# Tuning an antibody Fv against an IclR-ED domain protein

The target is an IclR-ED domain-containing protein from Agrobacterium rosae, and the sequence here may be just one domain of it. The site spans helices, strands and loops, mixing hydrophobic side chains with many charged ones.

Target sequence: MWSTGLPSRSTGPAIIHQVKAFYIRTEGNHLCVVRSRVNRNHSCFVDVGVSVSLSHGGSAASVLQAYSEPDNPLFQDVRENGYSITRGERLRHYASISIPLFDADRTFLGALTISALSVDATNEDFFGFADLLLERFNDPGLRRGLSSGFQD

Starting Fv: VH: QVQLVQSGAEVKETGESLNISCKVSGNIFSFLWYSWVRQMPGNGLEWMGRIYPLDSEINYRPSFQGHVTISADKSTSTAYLQWRSLKASDTAMYYCARAFPAVPTPGRQTFALNIWGQGTMVTVSS VL: EIVMTQSPLTLPVTPGAPASISCRSSQSLLHSNGYNFLDWYLQKPGQSPQLLIYLASYRASGVPDRFSGSGSGTDFTLKISRVEAEDVGVYYCMQSLEGEDFGQGTRLEIK

Predicted starting complex, target first:
Amino acid sequence: MWSTGLPSRSTGPAIIHQVKAFYIRTEGNHLCVVRSRVNRNHSCFVDVGVSVSLSHGGSAASVLQAYSEPDNPLFQDVRENGYSITRGERLRHYASISIPLFDADRTFLGALTISALSVDATNEDFFGFADLLLERFNDPGLRRGLSSGFQD
Amino acid sequence: QVQLVQSGAEVKETGESLNISCKVSGNIFSFLWYSWVRQMPGNGLEWMGRIYPLDSEINYRPSFQGHVTISADKSTSTAYLQWRSLKASDTAMYYCARAFPAVPTPGRQTFALNIWGQGTMVTVSS
Amino acid sequence: EIVMTQSPLTLPVTPGAPASISCRSSQSLLHSNGYNFLDWYLQKPGQSPQLLIYLASYRASGVPDRFSGSGSGTDFTLKISRVEAEDVGVYYCMQSLEGEDFGQGTRLEIK
């Protein structure tokens, strides 16, 4: 279940405020399906159900395009790395990592994204955040399917 | 950038155990597949198996199943290849390599090996 | 296990000339999703293998456009439009549809 049950913004021993979200592609946009709660003073702007153009950039947009446009050379590095990290593309002071999620049939579902203030998190921090988030899902079918968690 | 750094060369005798490692840095570890590939002296490449560290799903080439063990430690971002009892025919270069999900396809992820370790030479004498 | 057969096993080429390497599989590599699960690798002397082509025809990042892959089903070809000295090494095809199986390799040499 991915709705309001995402982990809090603050995780682990370093107190780095994080926003976790899952996005799917809707034509030329990305749609936030699930997001962790956002402190009112730290608006990471995309609410659940809000659709934002992929042209605004960011790690989620990069992943969504990489895995839905397999022939597009602009996103080949994202496909070859298996993630995207961007800084200041969508929101000037924010950075994020996004990773693709697949169902049990290995069909692309969407982008799992962790955002933080750019000054608070290094790329190495983001790799750690992503690994920890995946461990928390503890779903033996994560790469096999997460559809039930995203339909609510 | 992504690096797969393998443990150093090994000189062993028949019957000894061995554990060689592949440390991954600059990347997410648990959500990607890692393969081991053998290259015997003067010969081509031979796939041995792969692991998905998140849930420890392992696919072995049947000829290696039971002879080697593939494992991973998520806390250190390290994949392992292990023998309980080495044979002289295990003399070879061993590579670890990372697969990437190039195309989102129903029922199928790609296993193209786009990042390779530097190799670990294992020499087994009788 | 799918048998992968490469030809030729040794390919001497004049610098600047085109080269073509064939790979044949014992079973079709065409998945119902429309993709052929066939990859090409180059191992230069003293180096680890490097990915050149994936899914039969997609060039990996950083690979020069003189390399191209084609074919479907059981018959695949790697082409180099103009061979350069840096292209020397052993070329392997690999199927990734059922487990993974490498071809025996094609050694490209400058003559």

All structures and outcomes below are computed, not measured: each verdict on binding comes from scoring a predicted interface. Binder residues carry H: for the heavy chain or L: for the light chain, and target residues have no prefix. Numbering runs sequentially along each chain.

In the starting model, CDR-H1 rests H:I28 against Y83, I97 and F127, while H:S30 and the backbone of H:F29 hydrogen-bond to D131. In CDR-H2, H:D55 and H:E57 form salt bridges with R143 and R144. CDR-H3 and CDR-L2 converge on E80. Each candidate is built on the best design so far, the incumbent, and compared with it.

## 1. H:Y52V + H:G107L + L:S61D

This combination is expected to hurt badly, so the starting design stays. In the incumbent, H:Y52 lies against R143, H:G107 grazes the loop from D105 to T107, and the backbone of L:S61 hydrogen-bonds to E80. The candidate cannot be placed reliably on the target. An aspartate beside E80 could cause charge repulsion, but losing the aromatic ring or the flexible glycine could matter as much.

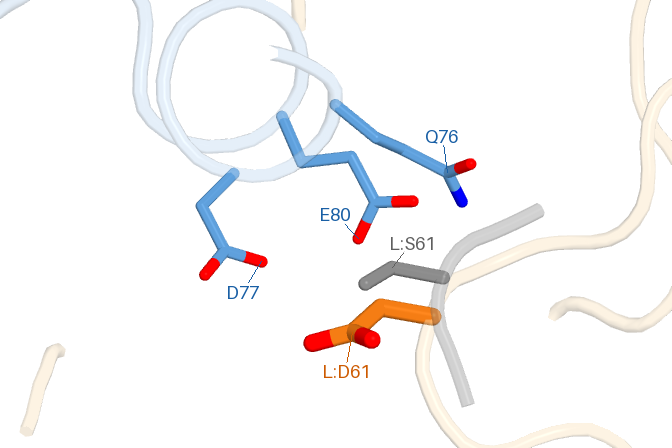
L:S61D near Q76, D77 and E80, with the old side chain in gray, the new one in orange and target residues in blue. Throughout, dashed lines are the polar contacts of just the one model drawn; a bond that most other predictions lack is treated as absent in the text.

## 2. H:G26K + H:P101I + L:L97Y

These mutations are expected to help, and all three carry forward. In CDR-H3, H:P101 only brushes Y67 and R79, whereas isoleucine nestles against Y67 and F102 and makes a backbone hydrogen bond to Y67. Nearby, H:A102 gains a backbone bond to R79, and H:P104 meets F102.

H:K26 gives up the glycine's backbone bond to Y83, H:I28 leaves I97, and L:Y97, like the leucine before it, has no lasting contact. Better coverage of the aromatic patch is the likeliest explanation, though no mutation is tested alone.

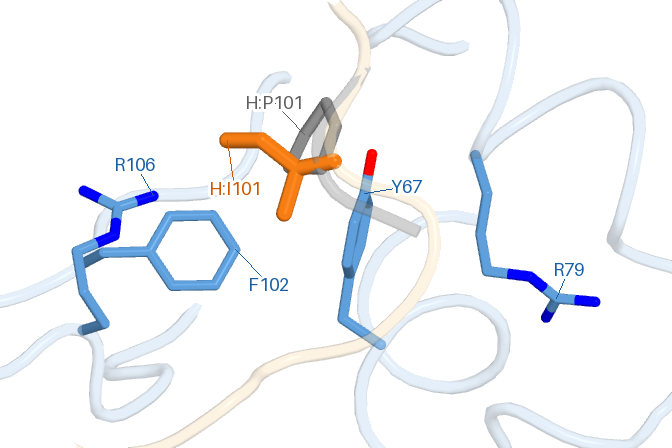
H:P101I with Y67, R79, F102 and R106 of the target.

## 3. H:F100P

This single mutation is expected to hurt severely and is dropped. H:F100, in CDR-H3, leans on E80, and with proline there the model finds no dependable binding arrangement. Proline removes the aromatic surface and the backbone NH while restricting the loop's shape, and any of these could be responsible.

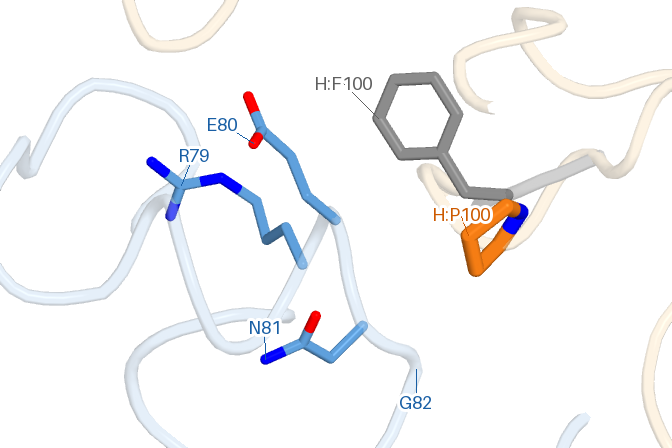
H:F100P beside target residues R79, E80, N81 and G82.

## 4. H:F31R

Arginine here is expected to make little difference, and the incumbent stands. In CDR-H1, H:F31 sits against I99 and L134. Arginine keeps the L134 contact and trades I99 for a hydrogen bond to the P100 backbone. Elsewhere, H:I28 picks up I97 and A130, while H:Q109 loses its bond to R106. Arginine's long aliphatic stem may partly stand in for the ring.

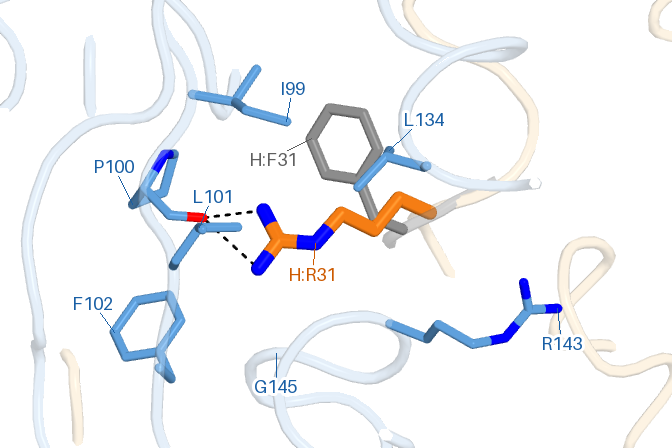
H:F31R among target residues including I99, P100, F102 and L134.

## 5. H:S30A + H:F100H

The pair is expected to hurt a great deal, and neither is kept. The incumbent's H:S30 bonds to D131 through both backbone and side chain, and H:F100 contacts E80. The candidate's placement is too uncertain to read new contacts. Alanine lacks the hydroxyl, and histidine is smaller and more polar than phenylalanine. Candidate 3 makes the loss of H:F100 a reasonable suspect, without clearing H:S30A.

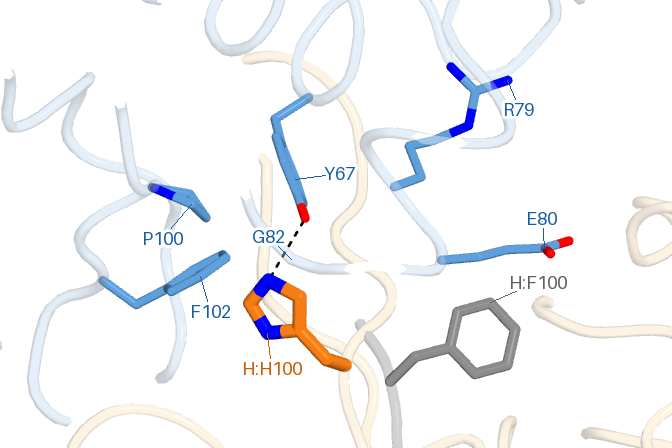
H:F100H with the target's Y67, R79, E80 and F102.

## 6. H:I101S + H:A102G

Shrinking these CDR-H3 neighbours is expected to hurt, so the incumbent holds. Serine loses the isoleucine's close fit with Y67 and F102 and its backbone bond to Y67. Glycine loses the alanine's backbone bond to R79, and both new residues only skim the target. Framework residue H:K74 also trades its E135 salt bridge for simple contact. A more polar, more flexible loop probably covers the aromatic patch less well.

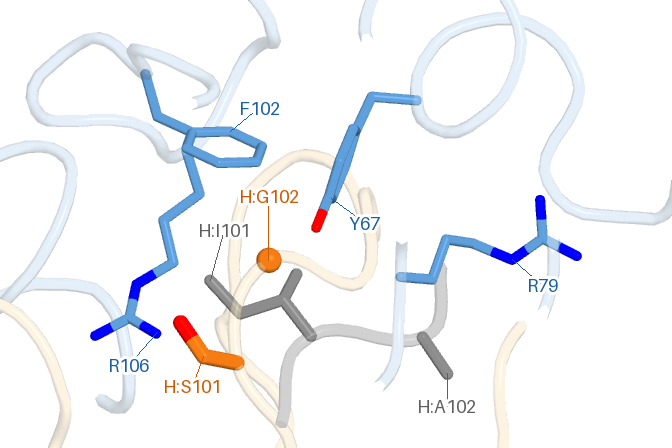
H:I101S + H:A102G next to target residues Y67, R79, F102 and R106.

## 7. H:T105P + H:P106Y

This candidate is expected to hurt sharply and is set aside. Both original residues make only glancing contact with D105 and R106, and the mutant yields no trustworthy complex. Those light contacts do not explain so large an effect. Moving a proline by one position and adding a bulky ring may reshape CDR-H3.

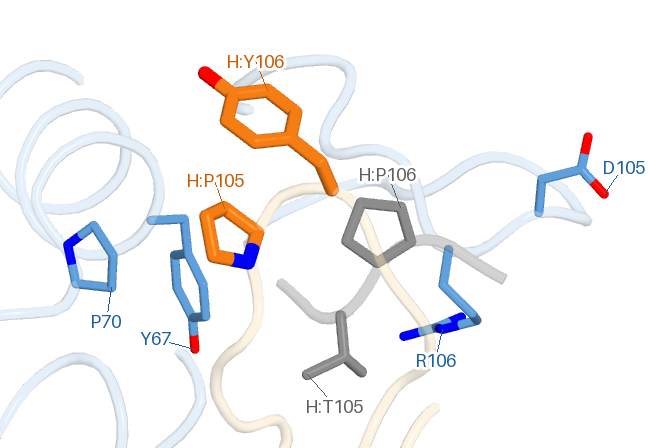
H:T105P + H:P106Y laid onto the incumbent's pose, with target residues Y67, P70, D105 and R106.

## 8. H:Q109G

Removing this side chain is expected to help, making a new incumbent. The CDR-H3 glutamine lies along R106 and hydrogen-bonds to it, while glycine has no persistent contact. The gains appear elsewhere: H:E57 forms a salt bridge with R106, H:F100 reaches R79, and L:Y35 bonds to D71. The H:K74 salt bridge to E135 and the H:A102 bond to R79 disappear. Glycine may free R106 for a charged partner, or let the loop settle differently.

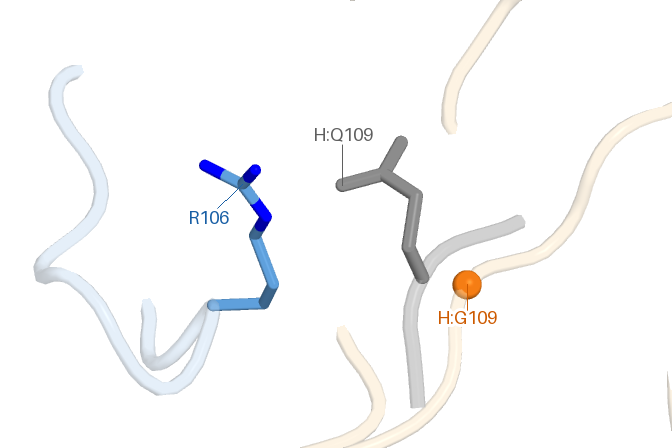
H:Q109G and the target's R106.

## 9. H:F29H + H:I101L + L:Y54E

Together these are expected to hurt heavily, and none carries forward. In the incumbent, the H:F29 backbone bonds to D131, H:I101 rests on F102, and framework residue L:Y54 sits at the edge of Q76 and E80. No reliable docking emerges for the mutant. Glutamate near E80 may be repelled, and histidine may unsettle CDR-H1, so this says little about leucine alone.

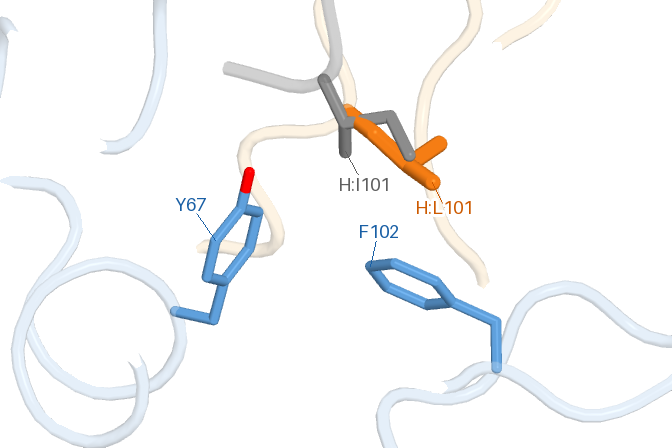
H:I101L alongside target residues Y67 and F102.

## 10. H:K26G + H:W33F + H:I101P

This set is expected to hurt greatly and is discarded. Position H:26 remains peripheral, but H:F33 loses the tryptophan's contact with R106, and H:P101 meets E80 and G82 where isoleucine meets F102. The binder shifts, breaking the salt bridge between H:E57 and R106. H:P104 moves from F102 to P70, and H:A102 takes over at F102. Both the restored proline and the smaller ring are plausible causes.

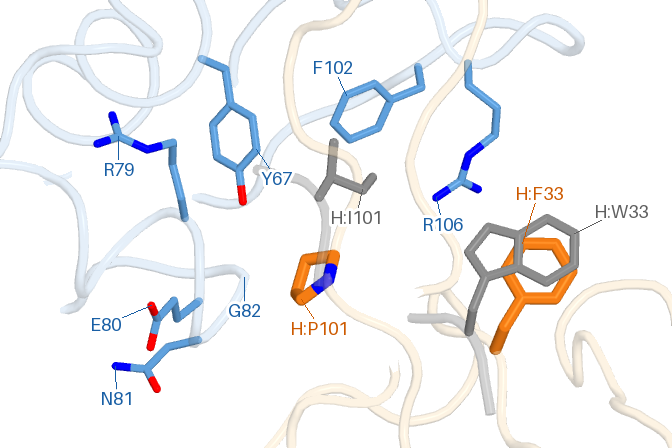
H:I101P + H:W33F with target residues including E80, G82, F102 and R106.

## 11. H:L54V + H:G107S

No real change is expected from this pair, so the incumbent remains. In CDR-H2, valine touches L134 just as leucine does. Serine loses the backbone-to-backbone bond between H:G107 and D105, while L:Y54 gains contact with E80. These small differences may cancel.

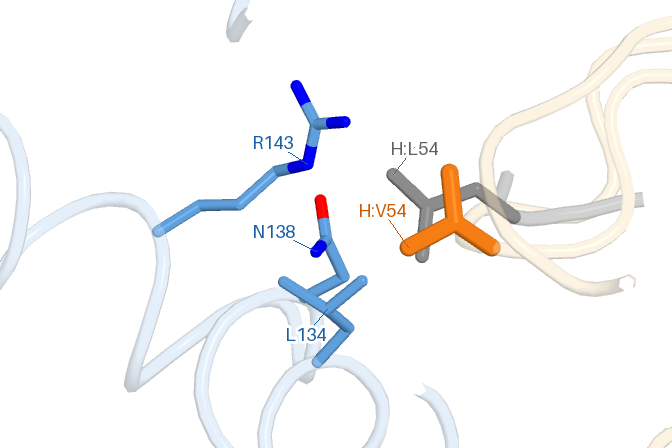
H:L54V near the target's L134, N138 and R143.

## 12. H:I28P + H:I101V

These two are expected neither to help nor to hurt, and are not adopted. Proline keeps the contacts of H:I28 with Y83 and F127 but loses I99, and valine still reaches F102. The backbone bonds from H:F29 and H:S30 to D131 vanish, while H:L32 gains G82. Smaller nonpolar residues seem tolerable here, perhaps because the aromatic contacts survive.

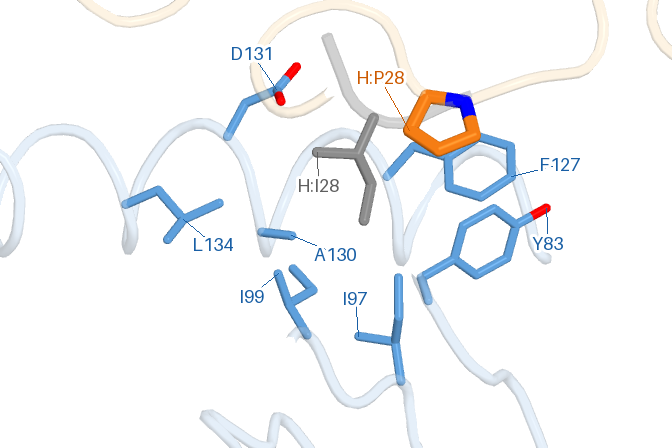
H:I28P among target residues including Y83, I99, F127 and D131.

## 13. H:F31L + H:D55P

The pair is expected to help and becomes part of the incumbent. Leucine retains the phenylalanine's contacts with I99 and L134 and adds G82 and P100. H:D55 has no stable contact by this stage, and proline only grazes N138. H:I28 gains contact with D131, and the H:K74 salt bridge to E135 returns. Branched leucine may fit this surface better than a flat ring, though proline could contribute by stiffening CDR-H2 or removing a negative charge.

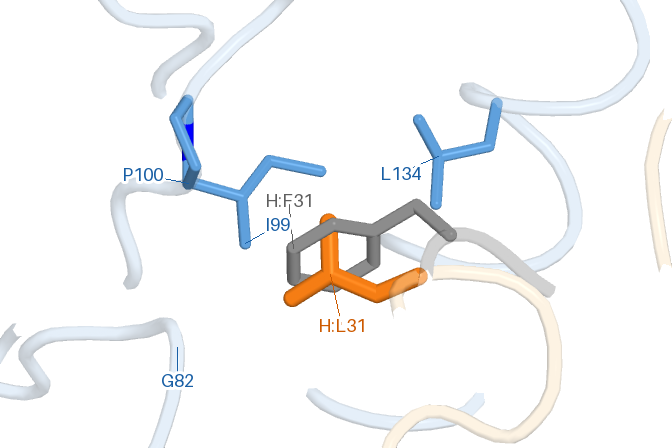
H:F31L with target residues G82, I99, P100 and L134.

## 14. H:S30L + H:L54V

The expected effect is about neutral, leaving the incumbent in place. H:L30 loses serine's side-chain bond to D131, keeps the backbone bond, and lies across D131, L134 and E135. H:V54 swaps leucine's E135 contact for contact and a backbone bond with N138. Possibly offsetting the gains, H:I28 loses its packing with D131, H:L31 with I99, and H:Y52 with R106.

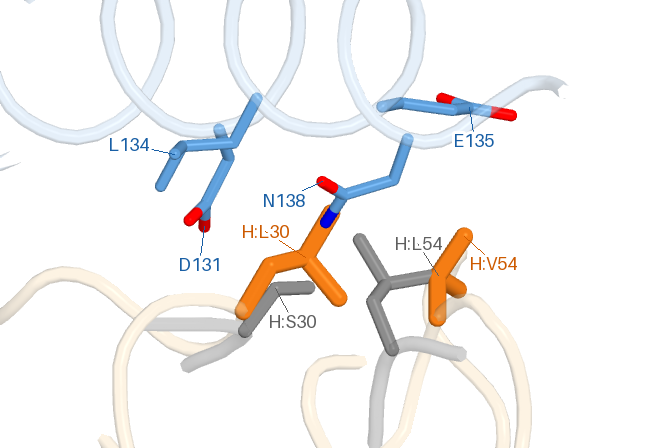
H:S30L + H:L54V beside the target's D131, L134, E135 and N138.

## The resulting design

Candidate 13 is the best overall, with a confidently modelled interface and far better predicted binding than the start. It carries H:G26K + H:F31L + H:D55P + H:P101I + H:Q109G + L:L97Y.

Final Fv: VH: QVQLVQSGAEVKETGESLNISCKVSKNIFSLLWYSWVRQMPGNGLEWMGRIYPLPSEINYRPSFQGHVTISADKSTSTAYLQWRSLKASDTAMYYCARAFIAVPTPGRGTFALNIWGQGTMVTVSS VL: EIVMTQSPLTLPVTPGAPASISCRSSQSLLHSNGYNFLDWYLQKPGQSPQLLIYLASYRASGVPDRFSGSGSGTDFTLKISRVEAEDVGVYYCMQSYEGEDFGQGTRLEIK

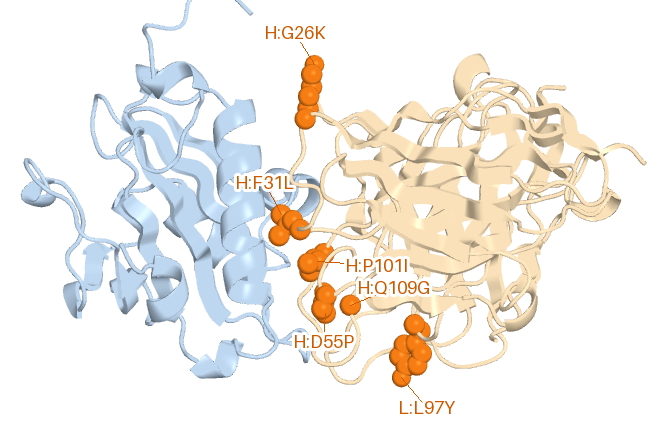
The whole final complex, with the target in pale blue, the binder in pale orange and side chains that differ from the start as orange spheres.

## What this target wants

The predictions favor nonpolar coverage of two patches. In CDR-H1, H:I28 covers Y83 and F127, and H:L31 covers I99, P100 and L134. In CDR-H3, H:I101 and H:P104 cover Y67 and F102. Isoleucine or valine appears to suit H:101, although that position only ever changes alongside others.

Around these patches, the favored design pairs H:E57 with R106 and H:K74 with E135, and has glycine at H:109. H:F100 rests on E80, whose backbone bonds to H:R98 and H:N114. Hydrogen bonds also link H:S30 to D131, L:Y35 and L:Y58 to D71, and L:S61 to Q76, D77 and E80.

The clearest thing to avoid is proline at H:100. With less certainty, because the mutations come in groups, the predictions also disfavor histidine there, acidic light-chain residues facing E80, serine or proline at H:101, and a rearranged proline pattern at H:105 and H:106.